Side-chain substitutions in a minibinder against a DinB superfamily protein

The target is a DinB superfamily protein from Bacteroidota.

Target sequence: MKKQEIMRLLVENHQTFTTTLNALSDEDFIRRPGTKWTAGQQLDHILKSVVPVAKAFHSPLEVLESKFGLSEKPSRSYPQLVDDYLLVLQKLKDFVLPERFVPHPISAENKSTKLEELNRTISLLNKGLQHFEEETLDTHSIFHPAMGKLSLREILYFTIYHVNHHEKQIQKNLNDHPV

Starting binder sequence: MLEEIREEFEKANKEELKILKKIYLKILIDVFDEQQENLAREASPEEEDEADEKMDFYSKVFNIVLELLKQ

Structure prediction before any mutation:
Amino acid sequence: MKKQEIMRLLVENHQTFTTTLNALSDEDFIRRPGTKWTAGQQLDHILKSVVPVAKAFHSPLEVLESKFGLSEKPSRSYPQLVDDYLLVLQKLKDFVLPERFVPHPISAENKSTKLEELNRTISLLNKGLQHFEEETLDTHSIFHPAMGKLSLREILYFTIYHVNHHEKQIQKNLNDHPV
Amino acid sequence: MLEEIREEFEKANKEELKILKKIYLKILIDVFDEQQENLAREASPEEEDEADEKMDFYSKVFNIVLELLKQ
Repeated sequence: MKKQEIMRLLVENHQTFTTTLNALSDEDFIRRPGTKWTAGQQLDHILKSVVPVAKAFHSPLEVLESKFGLSEKPSRSYPQLVDDYLLVLQKLKDFVLPERFVPHPISAENKSTKLEELNRTISLLNKGLQHFEEETLDTHSIFHPAMGKLSLREILYFTIYHVNHHEKQIQKNLNDHPV
Repeated sequence: MLEEIREEFEKANKEELKILKKIYLKILIDVFDEQQENLAREASPEEEDEADEKMDFYSKVFNIVLELLKQ
């Protein structure tokens, strides 16, 4: 997948997420569906995932190289990266997340502000991404806590899919636990 | 301020520019670490903005040094 397509999908998938959250009533946004995260917690989780990626794409390549090194393998395709992420989720399904890593609830009155922050963060990520050459996306790396060392192309693929995965979880969880 | 920095660095020889490159890379690595620490401890928006502004400013200074080294 080329840089222009990545930039388009980053916007499209985060806009889908934003649209889903905007369509929720205040009550559905804050209620806990069974033992699952609230929609507000899902938003906090996505922000915490995307913000560090945006900051990395506003760092000089020499800083990224010093911190994370160069990629030692070709970038996986988008479907291969998604399959590996889903395998990681399967391995972790029975683990209880330590409290300090549990996303924070977001109040209904803060929903709009947080969604604007997400949109601004994606816009910022794309602004930084514009300055990266296509080859650089495959030669430089970042560390992801769950996925390990990823090329810059691979962390972008993760970011595209991750918001889509959580958008579907929000809908599934609310549908499985109606009021 | 960036214009003044560029003018001053244009007076430097290549050996001095190589030293400046090392200095600003070290500063940038420290700012990157500050950004990561701010995220981990959920620092205030003001603290995050301060670190982001430092990253932007020092990245531009570093780019001036890189440009002059290519000449």

Every structure, contact and outcome below reflects a computed view of the interface, not a laboratory measurement.

Trial 1 evaluates E42D in the starting design, the first parent, and the predicted effect on binding is unfavorable. Binder E42 sits in the loop between helices 2 and 3, where it forms a salt bridge with target K48 and a hydrogen bond to target H104. The variant has no reliable pose. Aspartate keeps the charge but is one methylene shorter, which suggests that reach matters here. E42 stays.

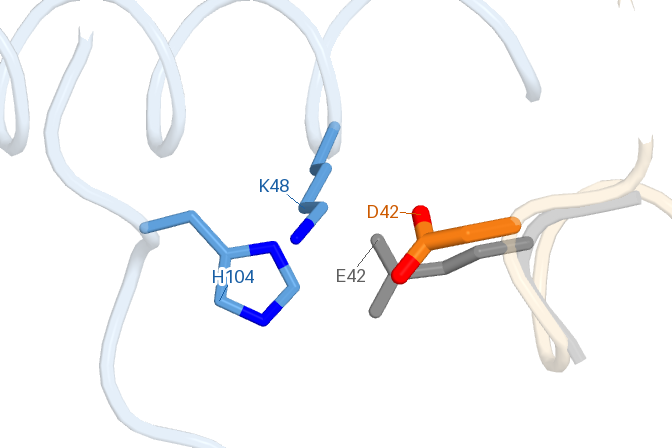
E42D beside target K48 and H104, with the old side chain in gray, the new one in orange and target residues in blue. Each close-up shows one of several predicted models, with close polar atoms joined by dashes; the text follows the consensus of the predictions, so the two can differ.

In trial 2, predicted affinity following I29V turns out about the same. Binder I29, on helix 2, rests against target S66, whereas the smaller valine only grazes target V63, S66 and K67. Binder F62 also loses its contact with target P60. These small packing losses appear tolerable, but nothing is gained and the parent is kept.

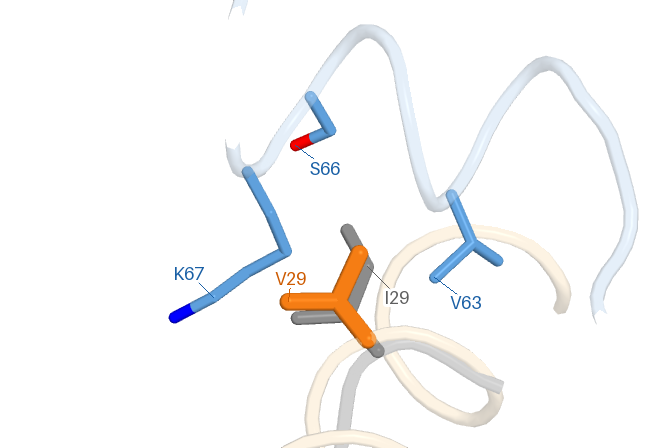
I29V with target V63, S66 and K67.

In trial 3, D52Y sharply lowers predicted binding. Binder D52, on helix 3, pairs with the positive charge of target K55. Tyrosine removes the acid and adds a bulky ring, and the binder can no longer be placed with confidence. Either the lost salt bridge or the added size could be responsible. D52 is retained.

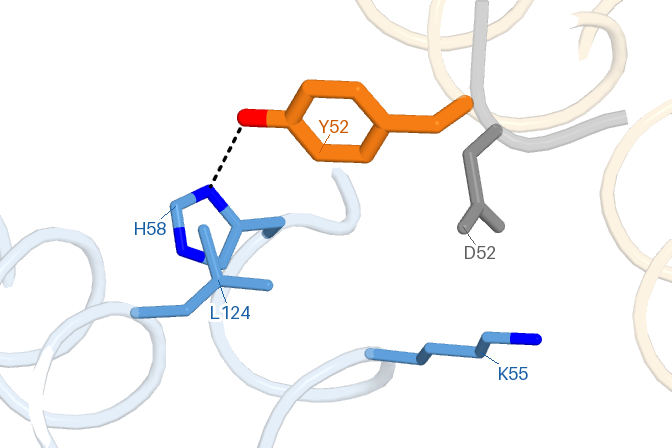
D52Y with target K55, H58 and L124.

What L39R does to modelled binding in trial 4 is greatly reduce it. Binder L39, on helix 2, lies against target V51, P52 and K55. The variant yields no dependable pose, but arginine would plausibly bring a positive charge onto a largely nonpolar patch, next to a lysine that repels it. Leucine stays.

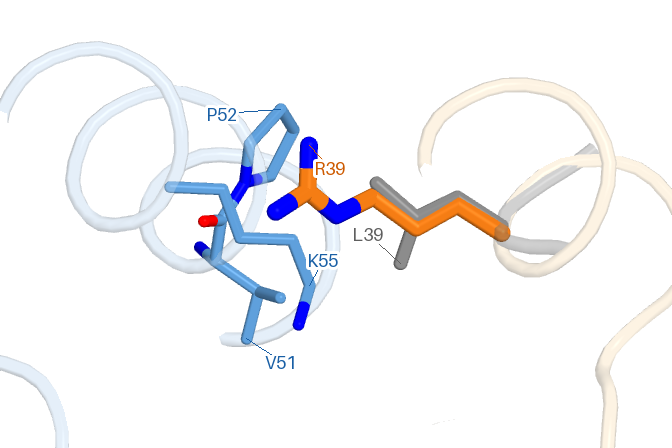
L39R superimposed on the parent's pose, with target V51, P52 and K55.

With Q35W, in trial 5, the binder is predicted to hold the target far less firmly. Binder Q35, on helix 2, leans on target K55, the same lysine that binder L39 and D52 engage. A rigid indole may not fit among these neighbors, although the variant's placement is too uncertain to confirm a clash. The substitution is dropped.

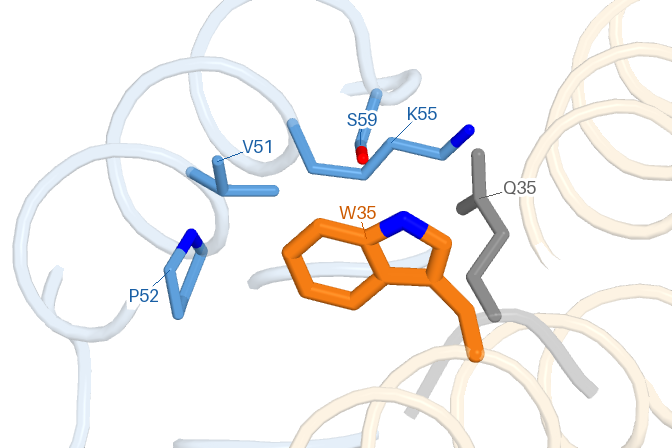
Q35W with target V51, P52, K55 and S59.

When L28I+F32W+A51I is present, in trial 6, the binder's hold is expected to loosen greatly. On the parent's helix 2, L28 contacts target P60, and F32 nestles among target S59, V63, K67 and F68. Binder A51, on helix 3, has no consistent partner. Tryptophan may overfill the space that phenylalanine occupies, but with no credible pose and three changes at once, this trial cannot assign the cause. None is kept.

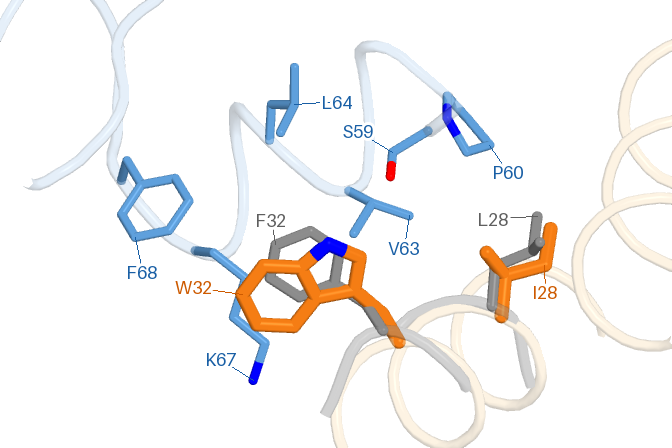
F32W and L28I with target S59, P60, V63, L64, K67 and F68.

Trial 7 evaluates E42D+F62K+L66R, and the computed verdict is strongly unfavorable. On the parent's helix 3, F62 covers target P60 and E62, while L66 only brushes target E62. Lysine removes the aromatic face at binder position 62, and E42D again shortens the acid that reaches target K48 and H104. No clear pose emerges. The loss exceeds that from E42D alone, suggesting an added cost from one or both helix 3 substitutions. The parent stands.

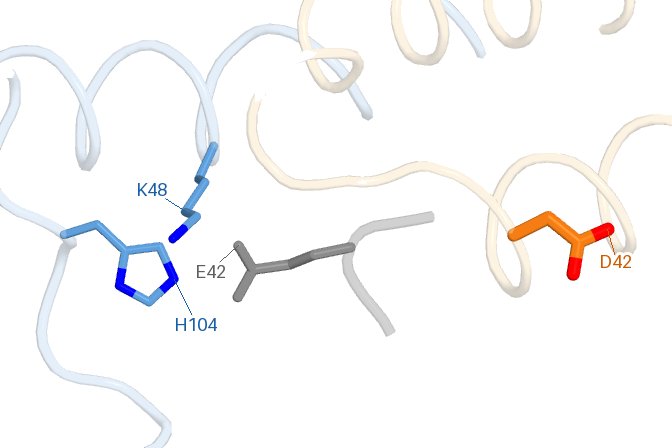
E42D, with the variant overlaid on the parent's pose, beside target K48 and H104.

In trial 8, predicted affinity following Q35R+E42K+L66H turns out far lower. E42K puts a positive charge where the binder pairs with target K48, and Q35R puts another beside target K55. L66H alters a marginal contact with target E62. Repulsion from the target's lysines is a reasonable reading, though the variant has no trustworthy pose and no substitution is isolated. All three are discarded.

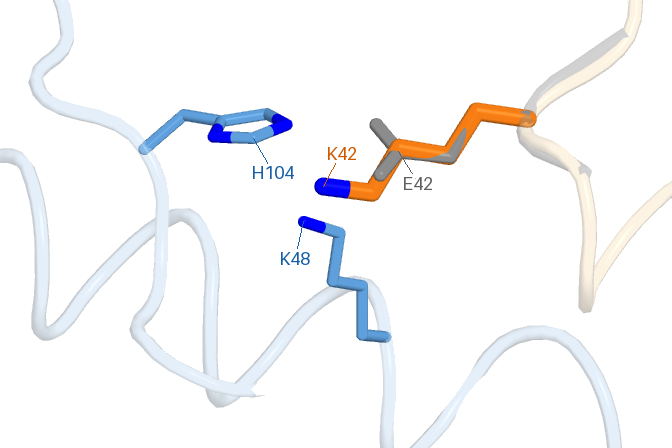
E42K, with the variant overlaid on the parent's pose, beside target K48 and H104.

In trial 9, L28I on its own lowers predicted binding severely. Binder L28 sits against target P60, and its isomer leaves the complex without a well-defined arrangement. Isoleucine is similarly hydrophobic but branches closer to the backbone, so the position seems sensitive to shape. This substitution would be enough to account for trial 6, which leaves the effects of F32W and A51I unknown. L28 stays.

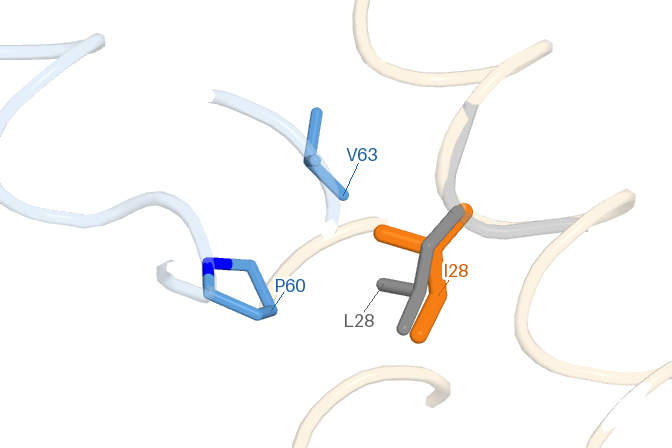
L28I with target P60 and V63.

What L66K does to modelled binding in trial 10 is improve it greatly. Where binder L66 only skims target E62, lysine forms a salt bridge with it. A long, positively charged side chain apparently turns a marginal position into a useful one. Arginine and histidine here came with other substitutions in trials 7 and 8, so those losses do not argue against a positive charge. The L66K variant becomes the parent.

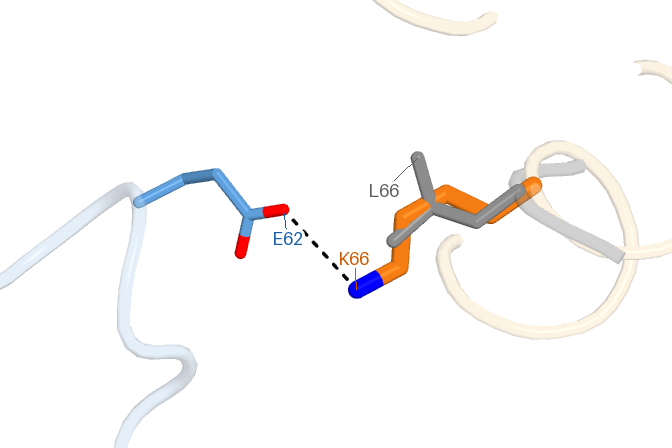
L66K with target E62.

With Q36M, in trial 11, the binder is predicted to hold the target more firmly. Binder Q36, on helix 2, makes no lasting contact, whereas methionine settles against target P52 and K55. Binder I29 also gains contact with target V63. The flexible, nonpolar side chain probably suits the proline ring and the lysine's hydrocarbon stem, extending the patch that binder L39 covers. Q36M joins L66K in the parent.

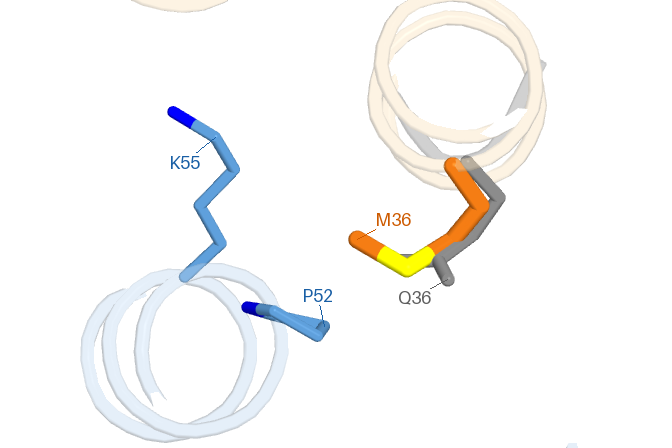
Q36M with target P52 and K55.

Given I29V+Q35I+D56E, in trial 12, the binder's grip is expected to stay about the same. Binder V29 keeps the contact with target V63 but not S66, and binder I35 meets target K55 as glutamine does. Binder position 56, on helix 3, has no stable partner with either acid. Binder M36 and L39 both lose contact with target K55. Position 35 thus seems to accept a moderately sized nonpolar residue, though gains and losses could be cancelling. The parent is unchanged.

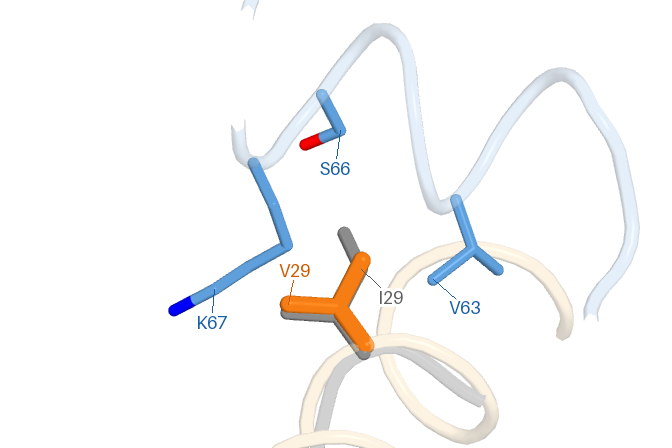
I29V with target V63, S66 and K67.

Trial 13 evaluates L25F+L39W+F62K, and the prediction is strongly unfavorable. In the parent, L25 on helix 2 touches target E62 and V63, L39 touches target V51, P52 and K55, and F62 touches target P60 and E62. The variant adopts a different pose in which none of the three positions keeps a steady contact. Enlarging two leucines while removing an aromatic ring probably spoils the fit, but their shares cannot be separated. The set is dropped.

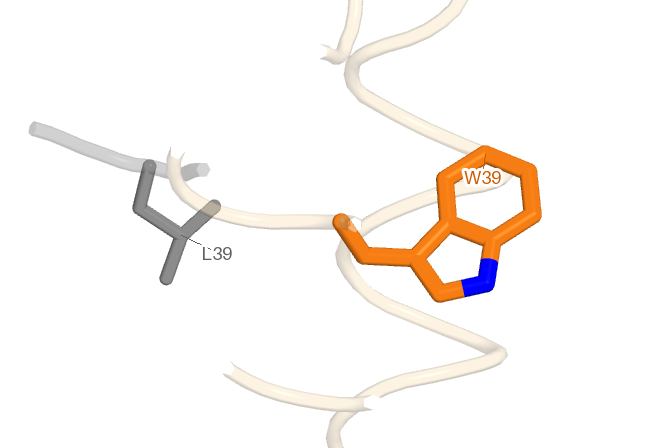
L39W, with the parent overlaid on the variant's pose and no target residue near enough to draw.

In trial 14, computed affinity following S59L+F62R+K66N turns out far lower. All three positions are on helix 3. Binder S59 lightly touches target P60, binder F62 lies over target P60 and E62, and binder K66 pairs with that glutamate. The variant cannot be placed reliably. Neutral asparagine cannot form the salt bridge, arginine replaces a packing ring, and leucine may crowd the proline, so any of them could contribute. None is carried forward.

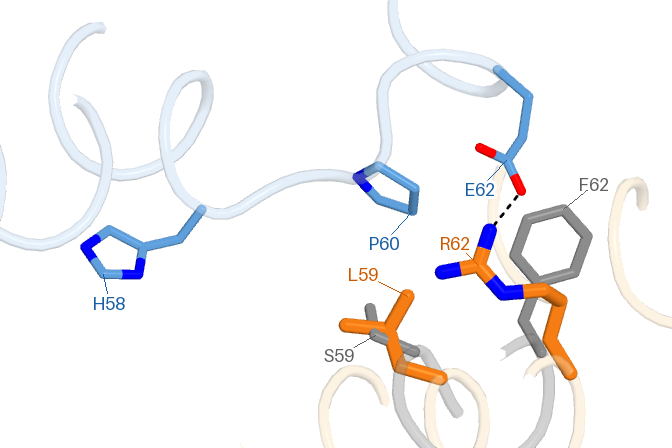
F62R and S59L with target H58, P60 and E62.

In trial 15, S44P lowers predicted binding. This binder loop position has no persistent target contact as serine or proline, so direct contacts do not explain the result. Packing is lost elsewhere, between binder F32 and target L64, binder M36 and target P52, and binder E42 and target H104. Proline may restrict the loop and shift how neighboring segments meet the target. S44 stays.

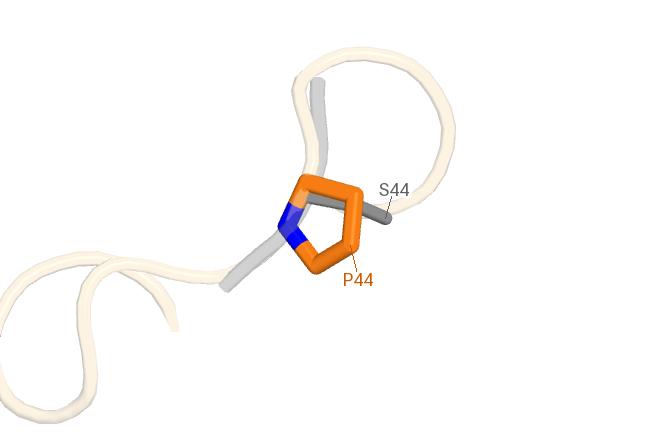
S44P, with no target residue near enough to draw.

What D52Q does to modelled binding in trial 16 is reduce it steeply. Glutamine still reaches target K55, but a hydrogen bond replaces the salt bridge. Packing also disappears between binder M36 and target P52, binder E42 and target H104, and binder M55 and target S59. Together with D52Y, this points to the negative charge as the important feature of D52, which is retained.

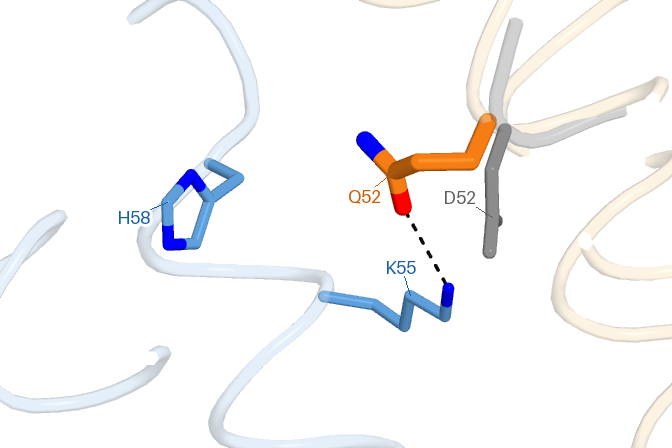
D52Q with target K55 and H58.

With I29V+D30G+E48Q, in trial 17, the binder is predicted to hold the target more firmly. Binder position 29 keeps its contact with target V63 and trades target S66 for K67. Binder positions 30, on helix 2, and 48, on helix 3, make no regular target contact before or after. I29V is neutral alone in an earlier parent, so removing the two acids may matter, but the contacts do not explain the gain and no single substitution can be credited. All three are carried forward.

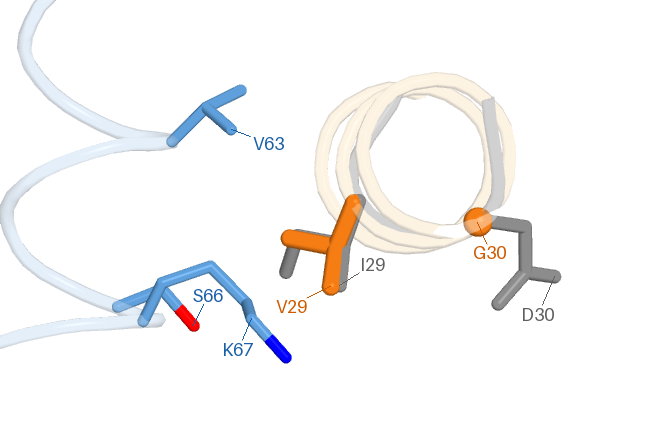
I29V and D30G with target V63, S66 and K67.

The best design overall carries I29V+D30G+Q36M+E48Q+L66K. It is predicted to bind far better than the starting design, and its interface is modelled with confidence.

Final binder sequence: MLEEIREEFEKANKEELKILKKIYLKILVGVFDEQMENLAREASPEEQDEADEKMDFYSKVFNIVKELLKQ

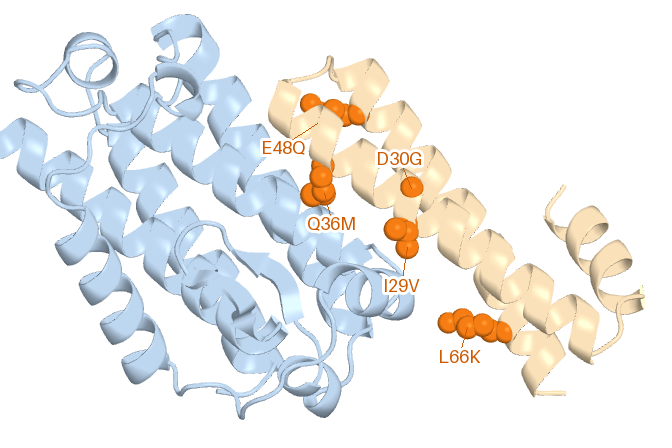
The whole final complex, with the target in pale blue, the binder in pale orange and side chains that differ from the start as orange spheres.

The predictions favor a binder that lays a closely fitted, mostly nonpolar face of helices 2 and 3 along the target's stretch from V51 to F68. At its center, binder F32 contacts target A56, S59, V63, L64, K67 and F68. Binder L28 and F62 cover target P60, binder L25 and V29 meet target V63, and binder M36 and L39 cover target P52 and K55. Single substitutions support leucine at 28 and 39, methionine at 36, and either valine or isoleucine at 29. The case for binder L25, F32 and F62, and for the small S59, rests on contacts and combined substitutions, while binder M55, against target S59, is untested.

Around that face, the predictions favor complementary charges: glutamate at binder position 42 for target K48 and H104, aspartate at 52 for target K55, and lysine at 66 for target E62. Binder D33 also pairs with target K67, though no trial varies it. On the binder, they disfavor shortening E42, neutralizing D52, and placing isoleucine at 28, tryptophan at 35, arginine at 39 or proline at 44. Positive residues at binder positions 35, 42 and 62, and larger rings at 25, 32 and 39, appear only in combinations predicted to bind far worse, so they call for caution even though their individual effects are unresolved.